User: Which surface does this nanobody cover on its target, an AsnC family transcriptional regulator from Primorskyibacter?

Target: MTTCVFVQIRCKPGTTYLVADAIALKEIHSELYSTSGEYDLLMKLYIPEGEDVGKFINSHMLDIDGLERTMTTMTFKAF

Starting nanobody: QVQLQESGGGLVQPGGSLRLSCAASGSTSSINLMGWYRQAPGKQRELVAAITYRGYTRYADSVKGRFTISRDNAKNTVYLQMNSLKPEDTAVYYCTARGRGSSEKYWGQGTQVTVSS

Backbone model:
Amino acid sequence: MTTCVFVQIRCKPGTTYLVADAIALKEIHSELYSTSGEYDLLMKLYIPEGEDVGKFINSHMLDIDGLERTMTTMTFKAF
Amino acid sequence: QVQLQESGGGLVQPGGSLRLSCAASGSTSSINLMGWYRQAPGKQRELVAAITYRGYTRYADSVKGRFTISRDNAKNTVYLQMNSLKPEDTAVYYCTARGRGSSEKYWGQGTQVTVSS
């Protein structure tokens, strides 16, 4: 059973497109958008069965230049 | 909808070169990621190379230094220059495309590359 999560991503000034391209090249996301407000990007992804959510996200995101912080929202049930 | 048309596959001797091309048509205005995957008999499909609209690239470790991905954004076309080909590069090569914000990934029909003496 895969787990759907949303990750809000804050990028350093001027780096949003760089961060978005780095994520696109990793192909871990199902959807990726720029957003208004406190965060710059919103990513939807499915965590592979048996993977730790935090570890999976960190292992793909730690090497991305321009990434300032992330906030992960877990989901439980779709309606 | 996006349609992908591949060309350039074939039979080549070890150490040879091939250039694959893939043209995208249809609703192409939002395509960001284009790339190539390959699948050898009995193996899982694997990434070979990918390139974003802005020109950022990723390569599988097994092809770094030998393969080069490029694209022509005006033609919505991606290319894969394959040099120093080895028998282990034998596979069906699939072109892929993916739009900005879309979860949908488009695939070509595949083109056979065979490296054999």

Reply: It covers a target helix bearing Y17, L18, D21 and L25, a loop with E27 and H29, and the strand from S30 to Y33. The binder's CDR2 lies against the helix, CDR3 follows the loop and strand, and its L33, Y37 and K105 meet target E27. Numbering is sequential along each chain, with no antibody scheme. The structures and binding outcomes here are computational predictions, not experimental measurements.

User: What do S102R and K105R do in the binder?

Reply: The mutant ranks higher and becomes the running best. S102 only grazes target S30, while R102 also brushes E31 and Y33, and R105 keeps the salt bridge to target E27. Binder G101 gains a backbone hydrogen bond with target L32. Added positive charge may suit this acidic patch, but neither mutation is isolated.

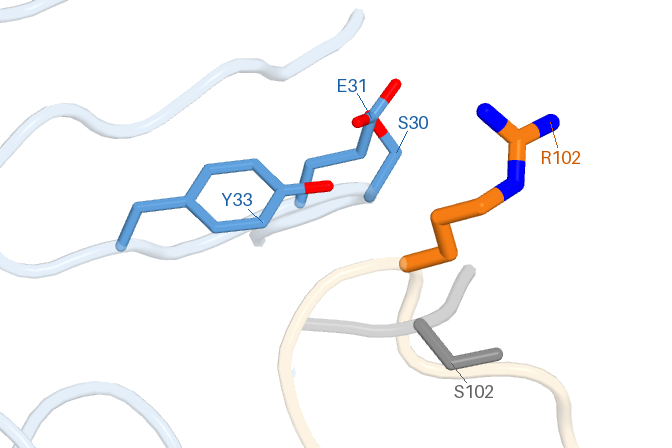
S102R near target S30, E31 and Y33, with the old side chain gray, the new one orange and target residues blue. The close-ups each come from a single predicted structure, whose polar contacts are dashed; a bond that most other predictions lack is treated as absent in the text.

User: What about T52D with R58H?

Reply: Predicted affinity is far lower. Unlike threonine, D52 does not rest against target D21, plausibly because the two acids repel. H58 touches target L25 and K26 but lacks arginine's hydrogen bond to the L25 backbone. Binder Y56 also loses its hold on the helix.

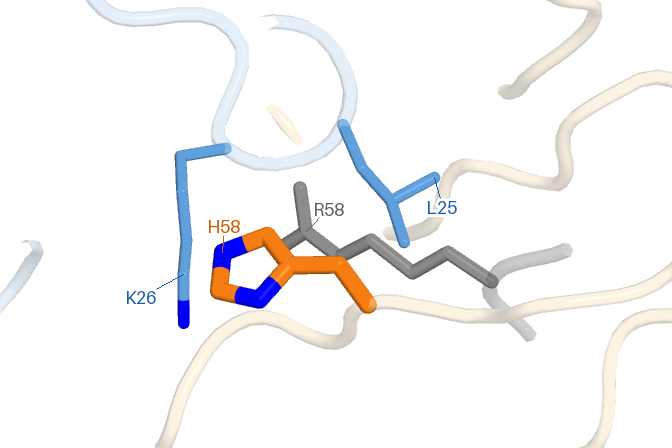
R58H beside target L25 and K26.

User: And Y56I with R105Y?

Reply: This mutant ranks lower. I56 trades tyrosine's contact with target L18 for L25, and Y105 offers target E27 a neutral hydrogen bond in place of a salt bridge. Either the shorter reach or the missing charge could be responsible.

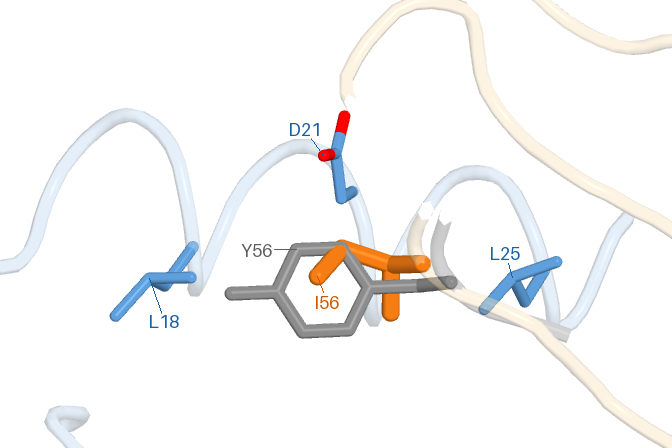
Y56I with target L18, D21 and L25.

User: How do G101I and R105K fare?

Reply: They underperform in silico. I101 leans on target Y33 but gives up glycine's backbone bond with L32, while K105 still pairs with target E27. Glycine may permit a backbone shape that a branched residue resists.

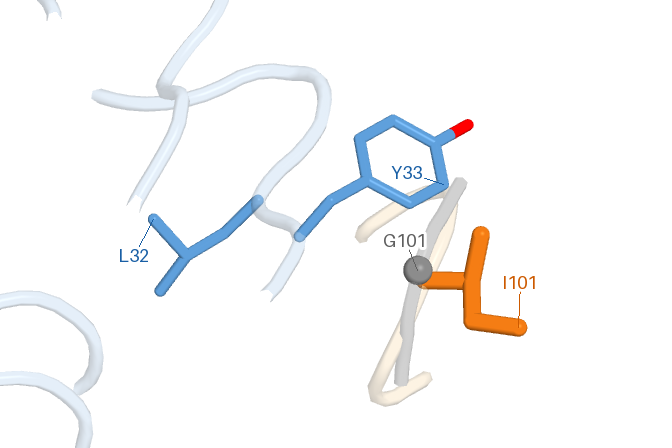
G101I beside target L32 and Y33.

User: What happens with R58W and R102Y?

Reply: There is a large predicted loss, and the binder cannot be placed reliably. Bulky aromatics replace the arginines near target L25 and E31, removing charge, but there are no dependable new contacts to explain the result.

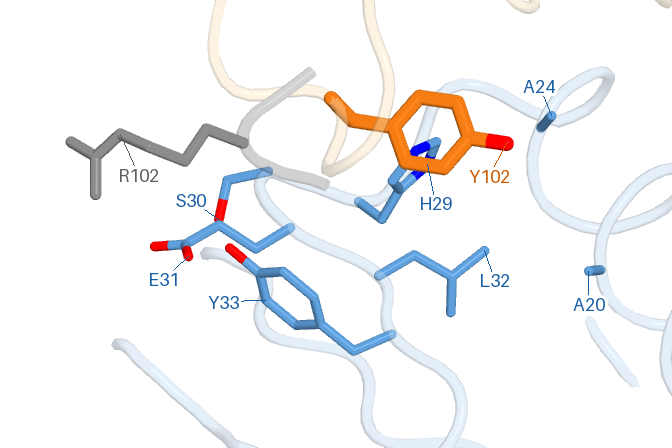
R102Y, laid onto the earlier design's pose, near target H29, S30, E31 and Y33.

User: And R54S with R58K?

Reply: The pair ranks lower. S54 hydrogen-bonds to target D21 but loses arginine's packing against Y17 and D21. K58 preserves the contacts with target L25, so shortening residue 54 seems the likelier cost.

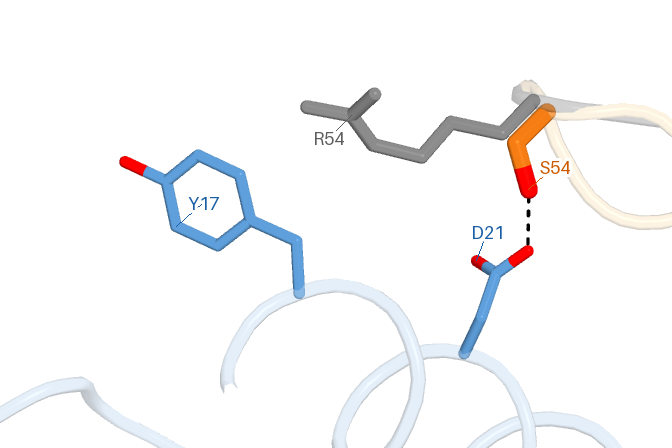
R54S with target Y17 and D21.

User: What about T52S and R102K?

Reply: Predicted affinity is lower. S52 hydrogen-bonds to target D21 but no longer touches L25, perhaps for want of threonine's methyl group. K102 sits more closely against target E31 than arginine does, while binder S103 loses its hydrogen bond to target H29.

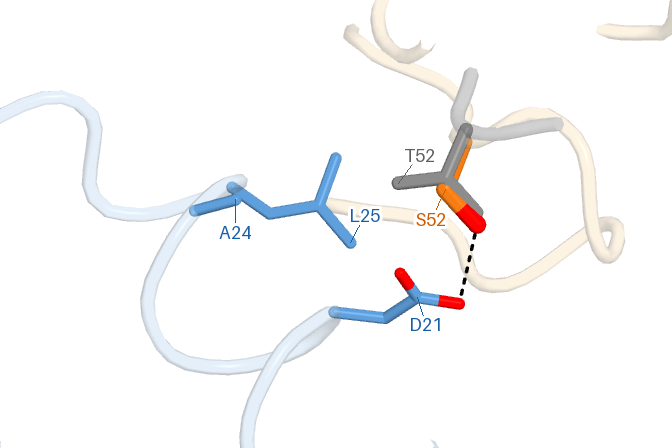
T52S near target D21, A24 and L25.

User: How do S103A and E104L fare?

Reply: They bring a predicted gain, and both join the running best. A103 replaces serine's hydrogen bond to target H29 with packing, and pairs its backbone with S30. Binder R102 settles against target E31. Residue 104 has no stable target contact before or after, though removing an acid might help near an acidic surface.

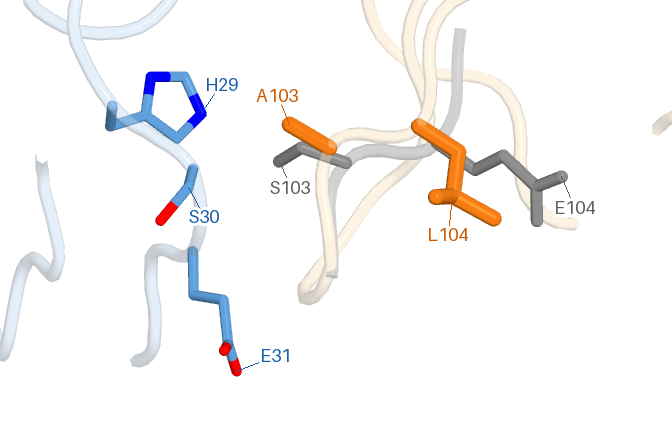
S103A and E104L with target H29, S30 and E31.

User: What do Y56M and G99L do?

Reply: The mutant ranks lower. M56 keeps tyrosine's contacts with target L18 and D21 and adds A22 and L25, while neither G99 nor L99 holds a target contact. The contacts leave the loss unexplained, though leucine might restrict CDR3.

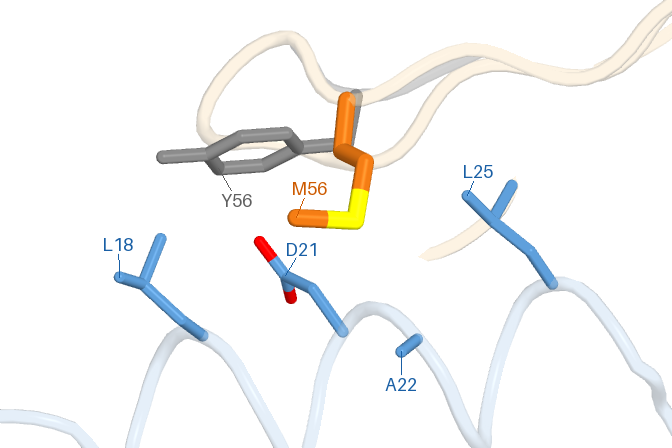
Y56M against target L18, D21, A22 and L25.

User: And R58V with R98E?

Reply: They underperform badly in silico, with no trustworthy binding pose. The arginines that hydrogen-bond to the target backbone at L25 and H29 are both gone. Valine's side chain cannot make such a bond, and glutamate may be repelled by target E27.

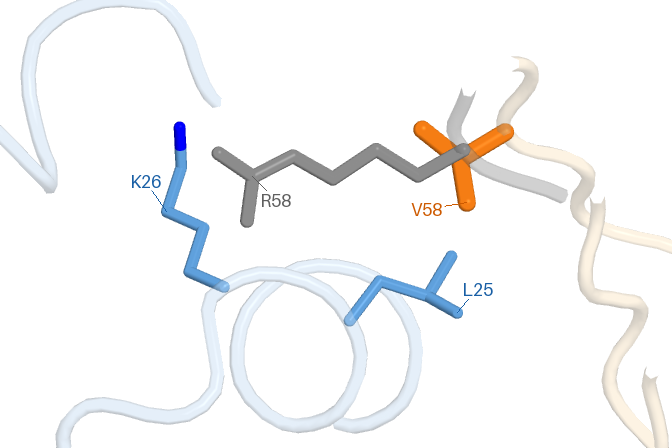
R58V beside target L25 and K26.

User: What about I51Y and G101R?

Reply: Predicted affinity is far lower, and the modeled complex is too uncertain to read. Beforehand, I51 only skims target L25 and G101 bonds with the backbone of target L32. Larger side chains might distort either binder loop.

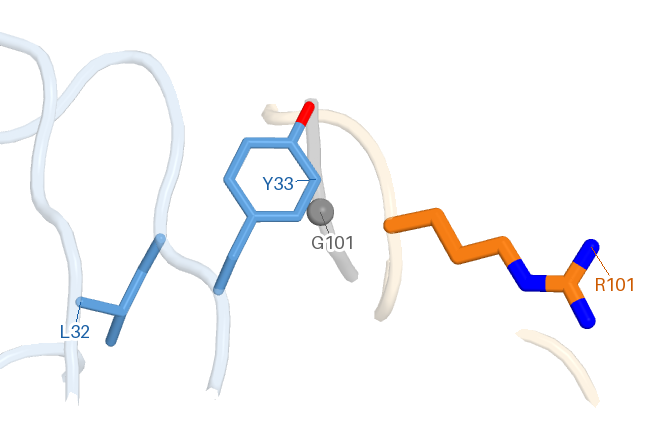
G101R near target L32 and Y33.

User: What happens with A103Q and R105K?

Reply: The mutant ranks far lower. Q103 still touches target H29 but loses the backbone bond with S30, suggesting that glutamine is too large to lie close to the strand. K105 retains the salt bridge to target E27, although it may share the blame.

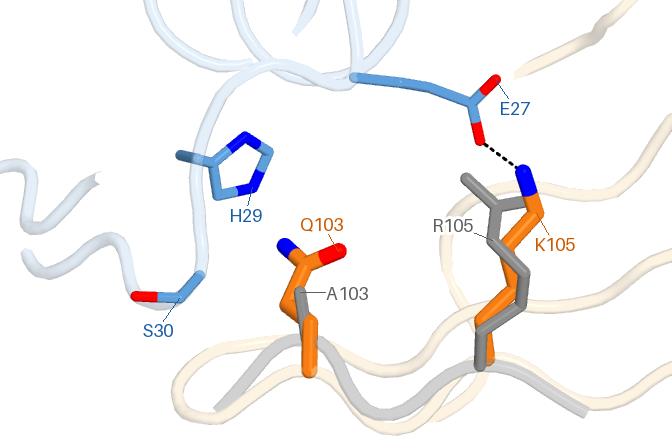
A103Q and R105K with target E27, H29 and S30.

User: And R98S with G101P?

Reply: This is a large predicted loss. S98 drops arginine's bond to the target H29 backbone. P101 touches target Y33 and keeps the backbone bond with L32, so that bond alone is no safeguard. Proline's rigidity may strain the loop, but the two effects are not separated.

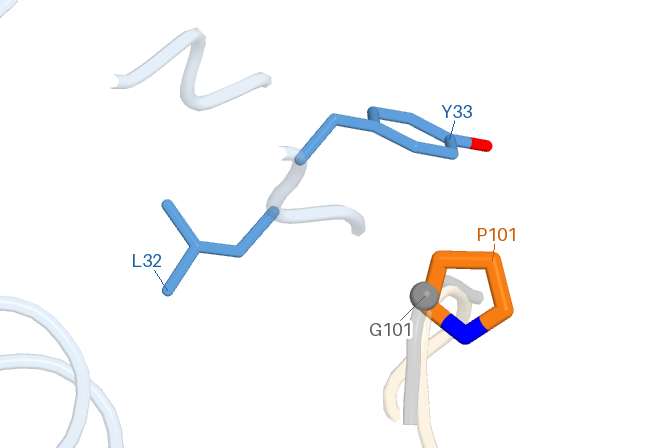
G101P beside target L32 and Y33.

User: How do Y56F and G101V fare?

Reply: They rank far lower. F56 retains tyrosine's packing with target L18 and D21, whereas V101 exchanges the backbone bond with target L32 for contact with Y33, as isoleucine does. Binder R54 also loses its salt bridge to target D21. Replacing glycine again looks costly.

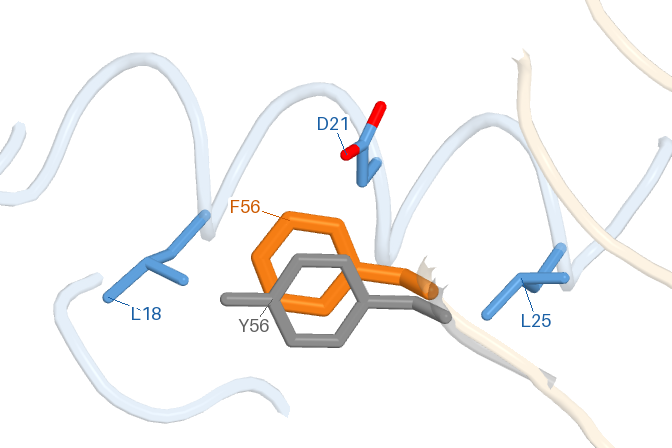
Y56F with target L18, D21 and L25.

User: What about L33F and G101I?

Reply: Predicted affinity is much lower, and no convincing pose emerges. In the running best, binder L33 rests against target E27, where phenylalanine might be crowded. That could compound the suspected cost of losing glycine opposite target L32.

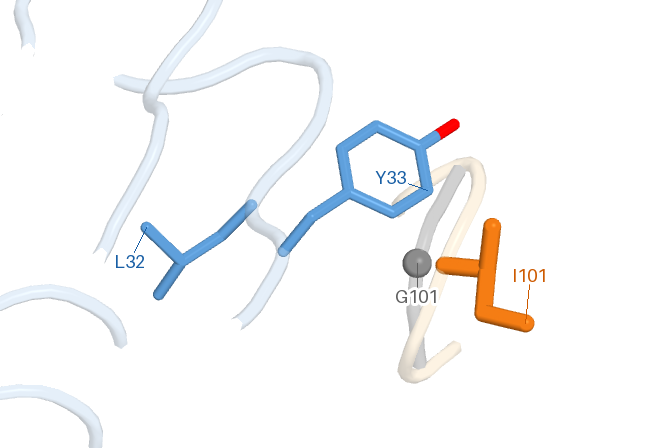
G101I near target L32 and Y33.

User: And Y56M with R98T?

Reply: This mutant outperforms the running best in silico and takes its place. Flexible, nonpolar M56 again extends the contact from target L18 and D21 to A22 and L25. T98 gives up the bond to the target H29 backbone, while binder L33 gains contact with target L25. Because Y56M ranks lower when paired with G99L, the accompanying mutation matters, and methionine alone cannot take the credit.

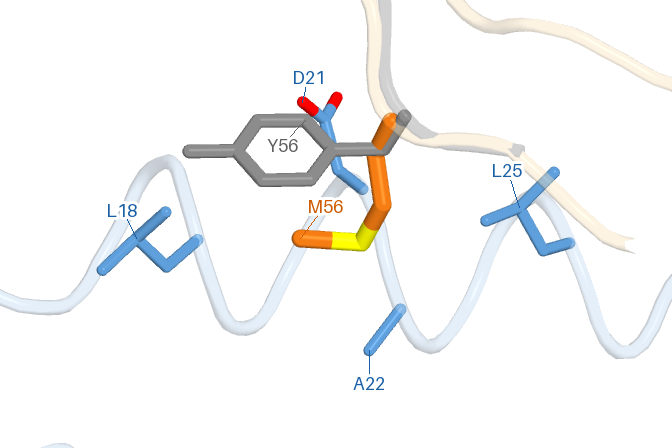
Y56M against target L18, D21, A22 and L25.

User: What do R54G and A103S do?

Reply: They cause a large predicted loss. G54 hardly reaches target D21, forfeiting arginine's salt bridge there and its packing against Y17, and binder M56 slips off target L18. S103 keeps alanine's contacts, which points toward R54G as the cause.

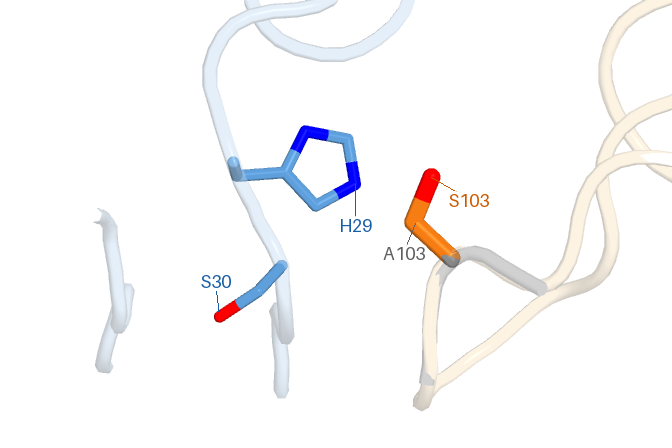
A103S beside target H29 and S30.

User: What happens with N32R and R102N?

Reply: The mutant ranks far lower. R32 loses asparagine's faint contact with target D21 and A24. N102 leaves target E31 and bonds to the backbone of E27, H29 and S30, while binder G101 loses its bond with target L32. CDR3 appears to shift along the strand, and the new hydrogen bonds seem not to compensate.

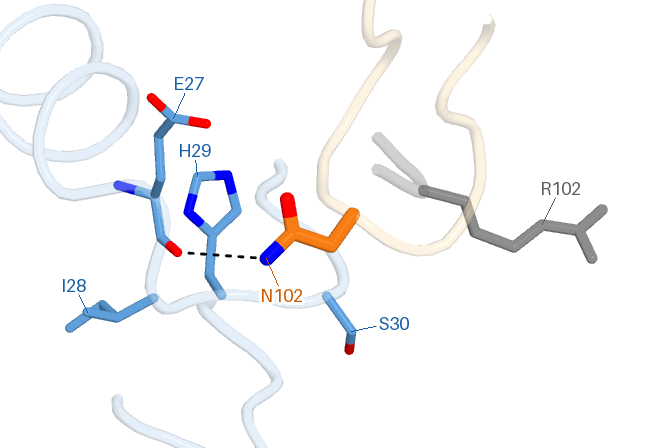
R102N, with the old binder laid onto the new pose, near target E27, I28, H29 and S30.

User: And L33P with T52G?

Reply: They underperform by a wide margin in silico. P33 keeps leucine's contact with target L25 but swaps E27 for A24. G52 loses threonine's hydrogen bond to target D21 and most of its packing, and binder M56 lets go of target L18 and D21. The fit against the helix probably loosens.

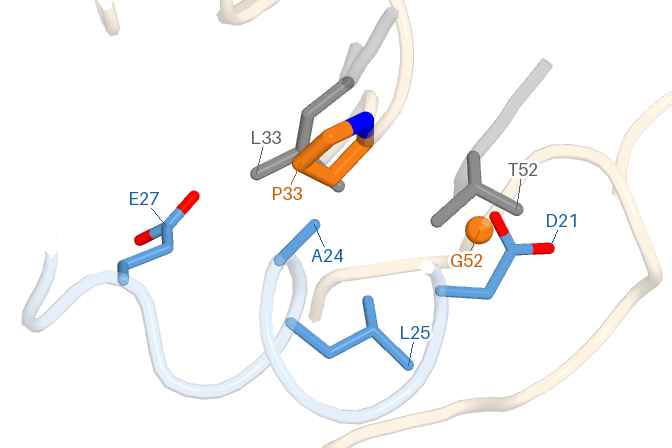
L33P and T52G with target D21, A24, L25 and E27.

User: Which design is best overall?

Reply: The one carrying Y56M, R98T, S102R, S103A, E104L and K105R. It ranks far higher than the start, and its interface is modeled with confidence.

Final nanobody: QVQLQESGGGLVQPGGSLRLSCAASGSTSSINLMGWYRQAPGKQRELVAAITYRGMTRYADSVKGRFTISRDNAKNTVYLQMNSLKPEDTAVYYCTATGRGRALRYWGQGTQVTVSS

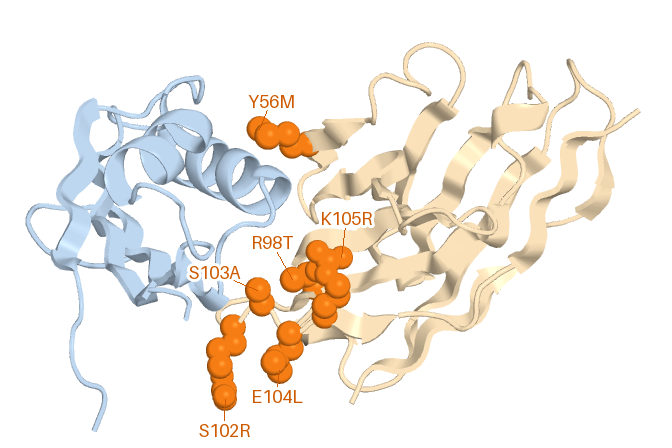
The whole final complex, with the target pale blue, the binder pale orange and side chains that differ from the start as orange spheres.

User: What does this target want from a binder?

Reply: Along the target helix, the predictions favor binder T52 and R54 for bonding to D21 while packing around it, a flexible nonpolar M56 spanning L18 to L25, and R58 donating a hydrogen bond to the L25 backbone. Around target E27, they favor binder L33 for packing, Y37 for hydrogen bonding and R105 for charge. Along the strand, they favor small binder residues, G101 and A103, pairing backbones with target L32 and S30, and R102 against target E31. The binder's R98 contact appears dispensable.

The predictions disfavor replacing binder G101, adding bulk at 103, stripping the side chains at 52 or 54, and placing acids near target D21 or E27. Since the mutations come in pairs, each single-position preference remains an inference.